# Reading a nanobody interface through its mutants

The target is a bacterial HEPN domain-containing protein: MEEKKKELALYRLKQAEETFDEAEFLLNGKKSPRAVINRIYYSMFYAVLALLIFEPYSSSKHSGVLSYFNVRFIKDGIFTTEMGEAINTAFEIRQRGDYKEYVELTSEQVEPFLEKTEKFIKEVKSYLQAKSLI

The starting binder is a 120-residue nanobody: QVQLQESGGGLVQPGGSLRLSCAASGLTIGSAMASWYRQAPGKERELVATTIPLINLTQYADSVKGRFTISRDNAKNTVSLQMNSLKPEDTAVYYCNLRPLDDADFEDYWGQGTQVTVSS

Backbone model:
């Protein structure tokens, strides 16, 4: 059971890292900024999923996952408010891609996210390692 | 408790200008996503403008682009909407919306709205 949780957490962290690499590739290839932000969001989201494997929480709804993460890890000071702002901002931008509220993004607007996203994933991984969960 | 108060609405002739203001208390707007929405009689509420502090994103509905400008004043803890070249189609109740992005609550806060009427 604990071995299985560790394996799933490592899988989710690998998803996060691969998705981040994809975001970086899309940005460097000058592809759609909306595609880049989508990959940025999912890379952080997968890192949170790895984190939540060890928490008493079971839901696949994005807003529920983010709410739990924000309350459990940001509000309690385990991770910085900058980390909360990064994933919450990416989520909001992704949601506002709906056809009725569509607005255009630029590469200059999404580029600052890459460094923040990389740090986000590293902080989650470091936390899990420090707790000997992975 | 969080309270938002809009002001600056009123009656104006086509081509005129108004400046809406949204004063916040009980939360600091510095890391909040701020938006203005509007709702005309018989229509669905629609997004007019949004500002997101982390990436300095300022976005507008196509119908108001170039005429409206959203801004924030962190020292006064206010969000404003400058509305120029107003048209009858801009007639609506305008609502301020704030969503803290650095906070665990993940909640929207809404004002009660201010009426803007553009008519001869």

The site is mostly helical, with charged target residues such as E85, E92 and R96 lying among nonpolar ones such as L66, I93 and F113. Numbering runs sequentially along each chain and follows no antibody scheme. Every structure and binding outcome here is computed rather than measured.

Each mutant is built on and compared with the working design, the best so far, which is initially the starting nanobody.

## 1. Position 99

Q: How would binding shift if the binder took on R to E at position 99?

A: It is predicted to weaken greatly. R99, in CDR3, lies against target E92 and forms a salt bridge with it. Glutamate would put two negative charges together, which probably explains why the mutant has no reliable docked arrangement.

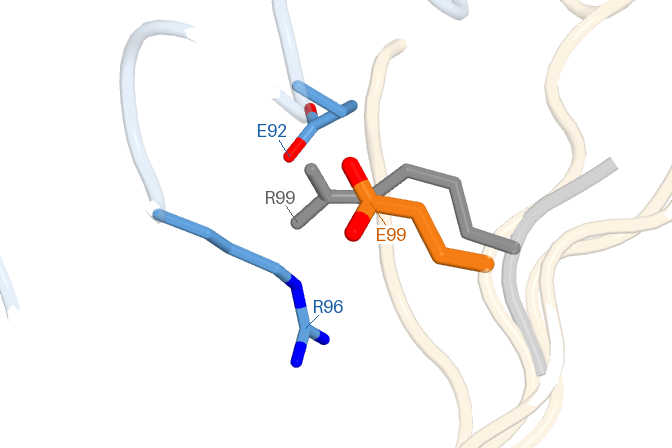
R to E at position 99, with the old side chain gray, the new one orange, and target E92 and R96 blue. The close-ups each come from a single predicted structure, whose polar contacts are dashed; the text counts only contacts that most of the models share.

## 2. Position 102

Q: Does the mutant with D to G at position 102 bind worse than the working design?

A: Yes, it is predicted to be worse, and its placement is uncertain. D102, in CDR3, only grazes target I74, T81 and E85, so contacts explain little. Glycine may loosen the loop.

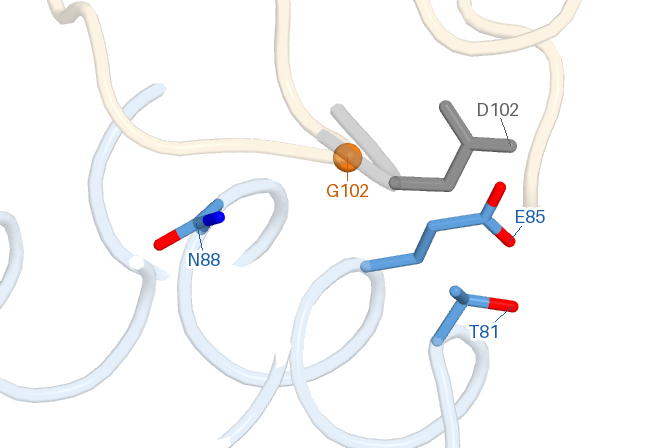
D to G at position 102, with target T81, E85 and N88.

## 3. Position 101

Q: Is L to G at position 101 predicted to strengthen or weaken binding?

A: It is predicted to weaken it sharply. L101, in CDR3, rests on target N88 and T89, and its backbone hydrogen-bonds to N88. The mutant docks unreliably, perhaps because glycine both removes the packing and frees the backbone.

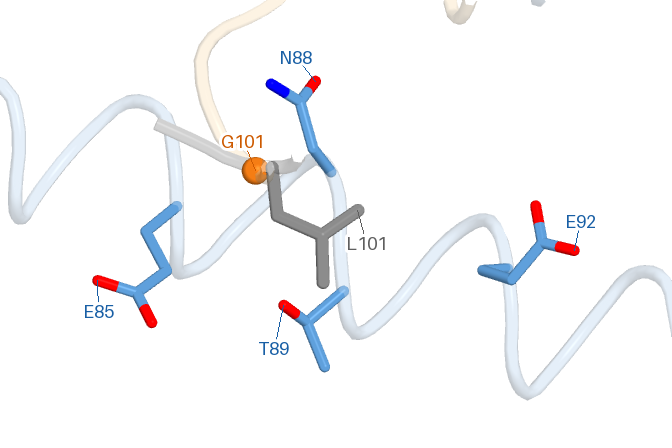
L to G at position 101, with target E85, N88, T89 and E92.

## 4. Position 55

Q: How would binding change with I to Y at position 55?

A: It is expected to be much weaker. I55, in CDR2, nestles against target I93, Q109 and F113. Tyrosine may be too large or polar for this mostly nonpolar spot, and no convincing complex emerges.

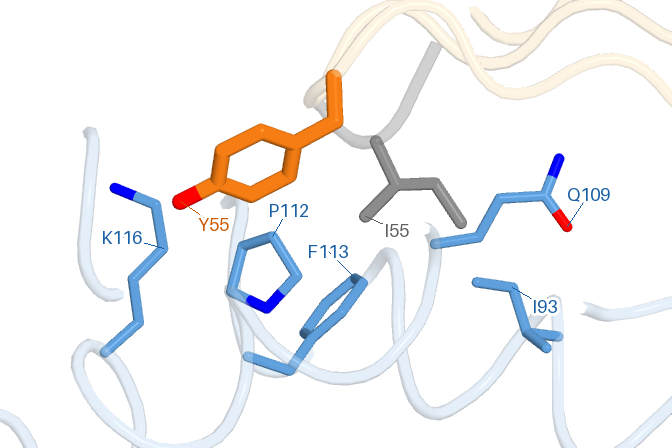
I to Y at position 55, with target I93, Q109 and F113.

## 5. Position 35

Q: Is the mutant with S to A at position 35 a poorer binder than the working design?

A: Yes, it is predicted to be far poorer, with no settled placement. S35, in CDR1, hardly reaches target R96, so the interface does not explain the loss. Its hydroxyl might support the nanobody's own structure.

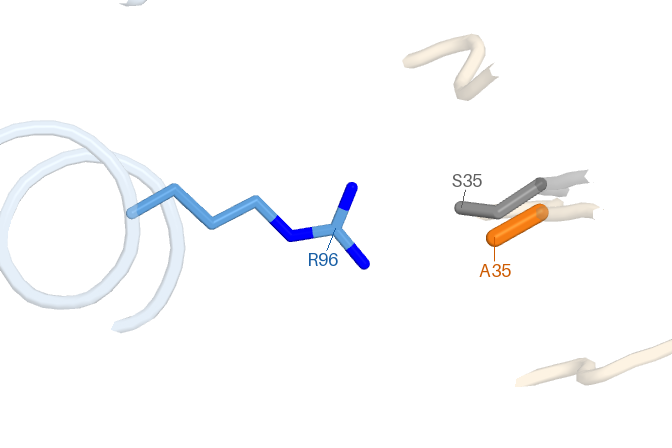
S to A at position 35, with target R96.

## 6. Positions 99 and 104

Q: Are R to D at position 99 and A to Q at position 104 together predicted to strengthen or weaken binding?

A: They are predicted to weaken it greatly, leaving the docking uncertain. An acid again replaces the arginine paired with target E92, which may be enough to explain the loss. Binder A104 sits against target N70, V71 and K75, but glutamine's effect there cannot be separated out.

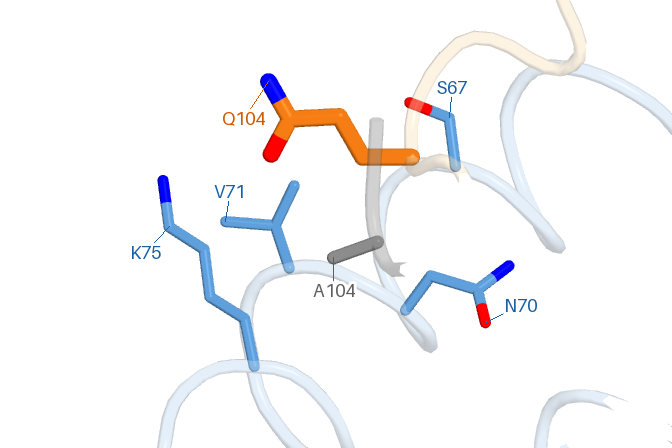
A to Q at position 104, with target S67, N70, V71 and K75.

## 7. Position 59

Q: How would binding respond to Q to K at position 59?

A: It is expected to weaken. Q59, in CDR2, leans on target V103. The mutant cannot be placed reliably, possibly because nearby target R96 repels the positive lysine.

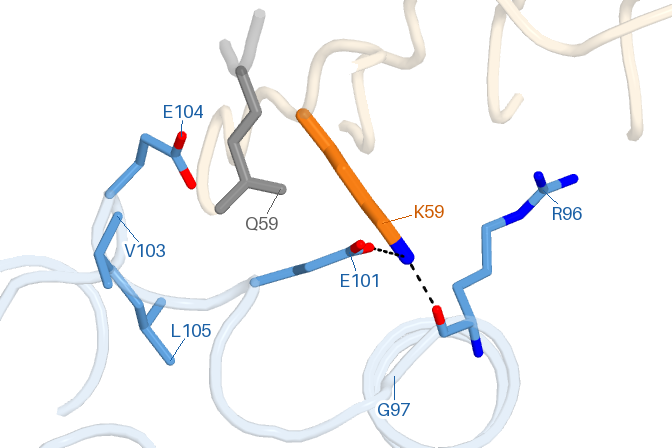
Q to K at position 59, with target R96, E101 and V103.

## 8. Position 106

Q: Does F to R at position 106 make binding worse?

A: No, predicted binding is comparable, and the working design stays. F106, in CDR3, contacts target L66 and N88, while arginine keeps only N88. Its long side chain may partly stand in for the ring.

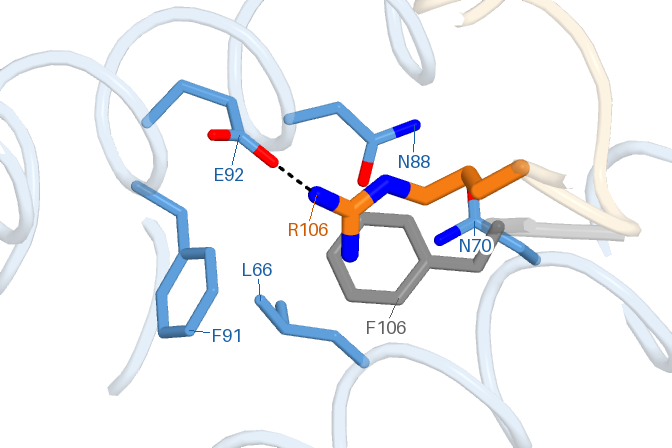
F to R at position 106, with target L66, N88 and F91.

## 9. Position 54

Q: Is L to Q at position 54 predicted to strengthen or weaken binding?

A: It is predicted to weaken it severely. L54, in CDR2, fits among target E85, T89, F113 and K116. A polar amide probably suits that ring and the neighbouring carbon chains poorly, and the mutant finds no dependable fit.

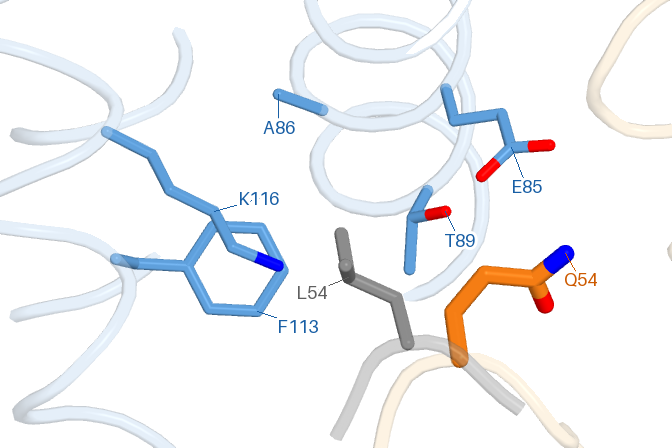
L to Q at position 54, with target E85, T89, F113 and K116.

## 10. Position 59

Q: How would binding shift with Q to E at position 59?

A: It is predicted to stay about the same, so the substitution is not kept. Glutamate retains the contact with target V103 and adds a salt bridge to target R96, but binder M33 loses its packing on that arginine. The gain and loss may cancel.

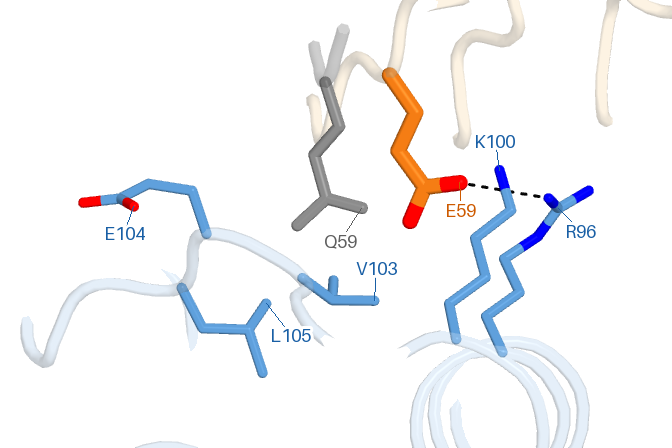
Q to E at position 59, with target R96 and V103.

## 11. Positions 33 and 101

Q: Is binding worse with M to L at position 33 and L to D at position 101?

A: Yes, it is predicted to be far worse, with no trustworthy docking. M33, in CDR1, lies against target E92 and R96. Aspartate at 101 replaces leucine's packing with a negative charge near target E85 and E92, a plausible cause, although either substitution could contribute.

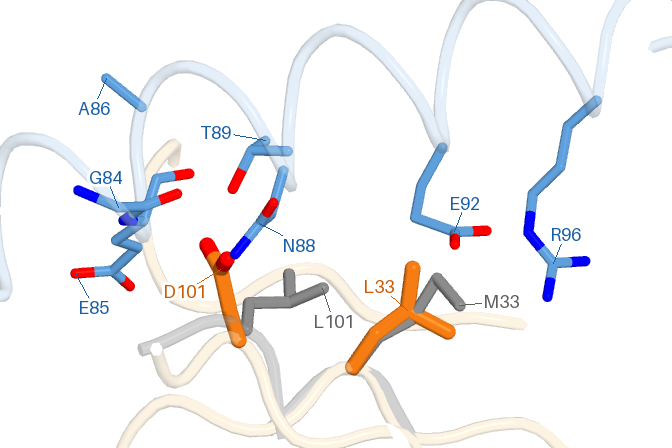
L to D at position 101 and M to L at position 33, laid onto the earlier design's pose, with target E85, N88, E92 and R96.

## 12. Positions 31 and 59

Q: Are S to H at position 31 and Q to F at position 59 together predicted to strengthen or weaken binding?

A: They are predicted to strengthen it, and both enter the working design. In CDR1, S31 only brushes target E85, whereas the longer histidine packs against it and hydrogen-bonds to it. Phenylalanine at 59 trades target V103 for R96, a reasonable partner for an aromatic ring. Binder L57 also gains contact with target I93. Neither substitution can be credited alone.

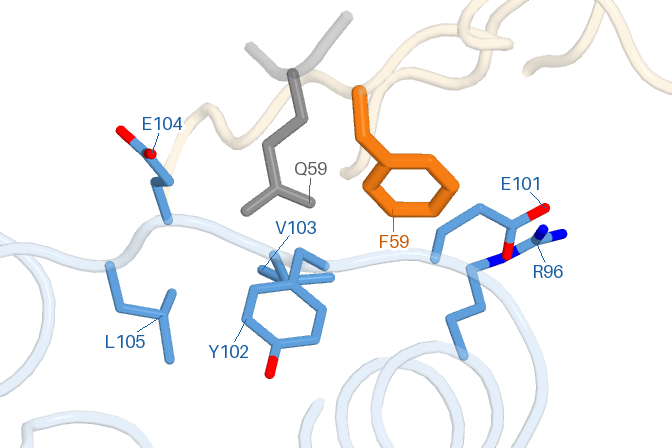
Q to F at position 59, with target R96, E101 and V103.

## 13. Positions 57 and 102

Q: How would binding change with L to N at position 57 and D to Y at position 102?

A: It is expected to weaken greatly, and the mutant's placement is unclear. L57, in CDR2, meets target I93 and L105, nonpolar partners that probably suit asparagine poorly. Binder D102 only skims the target, but tyrosine's bulk could also matter.

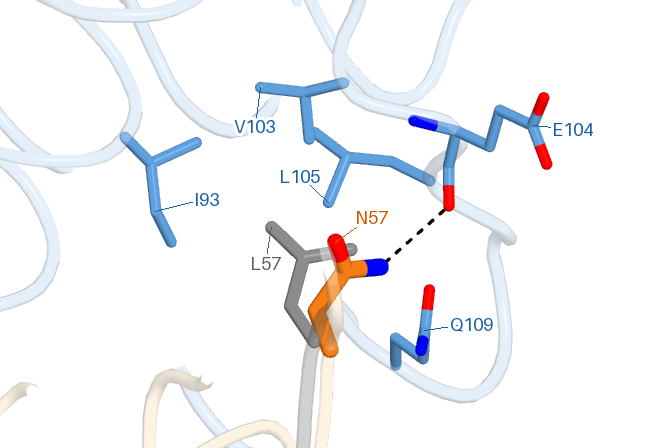
L to N at position 57, with target I93, L105 and Q109.

## 14. Position 101

Q: Does the mutant with L to N at position 101 bind worse than the working design?

A: Yes, it is predicted to be much worse, and it docks unreliably. Asparagine is near leucine in size and could in principle keep the backbone bond to target N88. This suggests that the nonpolar side chain itself matters.

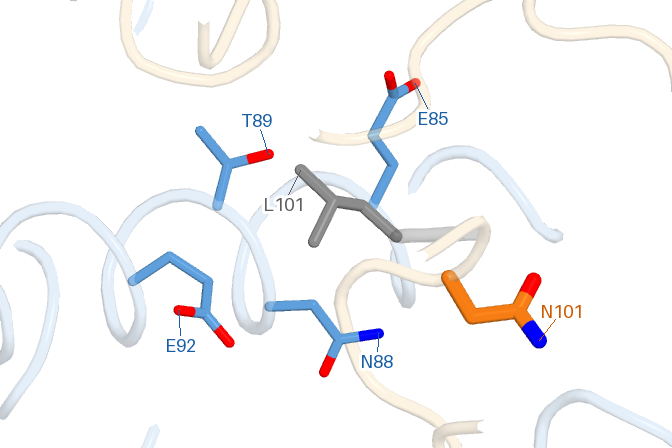
L to N at position 101, laid onto the earlier design's pose, with target E85, N88, T89 and E92.

## 15. Position 104

Q: Is A to G at position 104 predicted to strengthen or weaken binding?

A: It is predicted to strengthen it, and the substitution is kept. Alanine presses on target N70, V71 and K75, which glycine merely grazes. Meanwhile, binder L101 gains a backbone-to-backbone hydrogen bond with target E85, and binder D102 settles against target T81 and E85. Losing the methyl group may let CDR3 seat better.

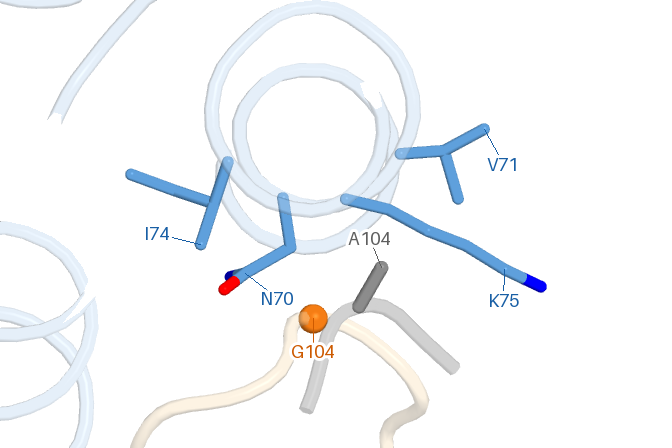
A to G at position 104, with target N70, V71, I74 and K75.

## 16. Position 105

Q: How would binding respond to D to R at position 105?

A: It is expected to strengthen, and arginine joins the working design. D105, in CDR3, forms a salt bridge with target K75, while arginine makes no lasting target contact. Binder F59 and L101 also lose packing on target E101 and T89, respectively. The contacts do not explain this gain.

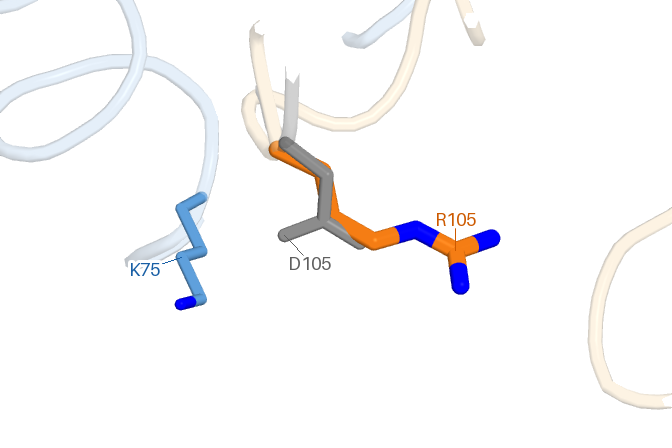
D to R at position 105, with target K75.

## 17. Positions 54 and 102

Q: Is binding worse with L to F at position 54 and D to Y at position 102?

A: Yes, it is predicted to be far worse. Of leucine's four target partners, phenylalanine keeps only K116. Tyrosine exchanges aspartate's packing on target T81 and E85 for glancing contacts. Binder L101 loses its backbone bond to target E85, and binder F106 swaps target N70 for F91. Either new ring may be too bulky.

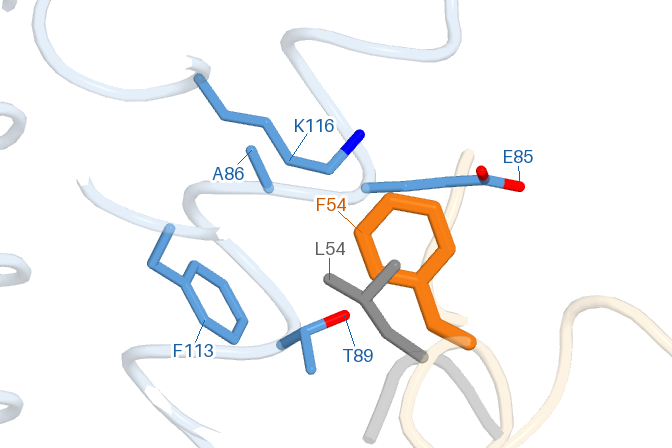
L to F at position 54, with target E85, T89, F113 and K116.

## What this target wants

The best design carries S to H at position 31, Q to F at position 59, A to G at position 104 and D to R at position 105. It is predicted to bind far better than the starting nanobody, and its interface is modelled with confidence.

Its sequence is: QVQLQESGGGLVQPGGSLRLSCAASGLTIGHAMASWYRQAPGKERELVATTIPLINLTFYADSVKGRFTISRDNAKNTVSLQMNSLKPEDTAVYYCNLRPLDDGRFEDYWGQGTQVTVSS

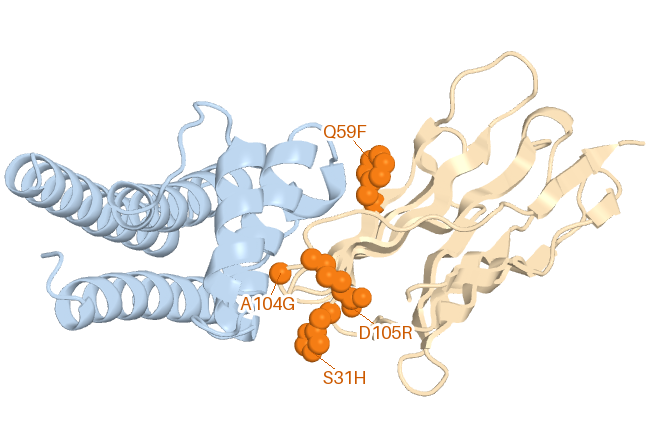
The final complex, with the target pale blue, the binder pale orange and side chains that differ from the start as orange spheres.

The predictions favor medium-sized aliphatic side chains at binder positions 54, 55 and 101, and probably 57. The three in CDR2 cover target T89, I93, L105 and F113, while L101 rests on target N88 and bonds through its backbone to target E85 and N88. They also favor arginine at 99, opposite target E92, along with serine at 35 and aspartate at 102.

Around this core, the predictions favor glycine at 104, arginine at 105, and the pair of histidine at 31 and phenylalanine at 59. Position 106 accepts phenylalanine or arginine.

They disfavor acids at 99, lysine at 59, glycine at 101 or 102, polar replacements for the interface leucines, and tyrosine at 55. Large rings at 54 and 102 are also suspect, though they are tested only in double mutants. A salt bridge alone is a poor guide to predicted binding: the one at 99 appears important, adding one at 59 changes little, and the design improves when the one at 105 is lost.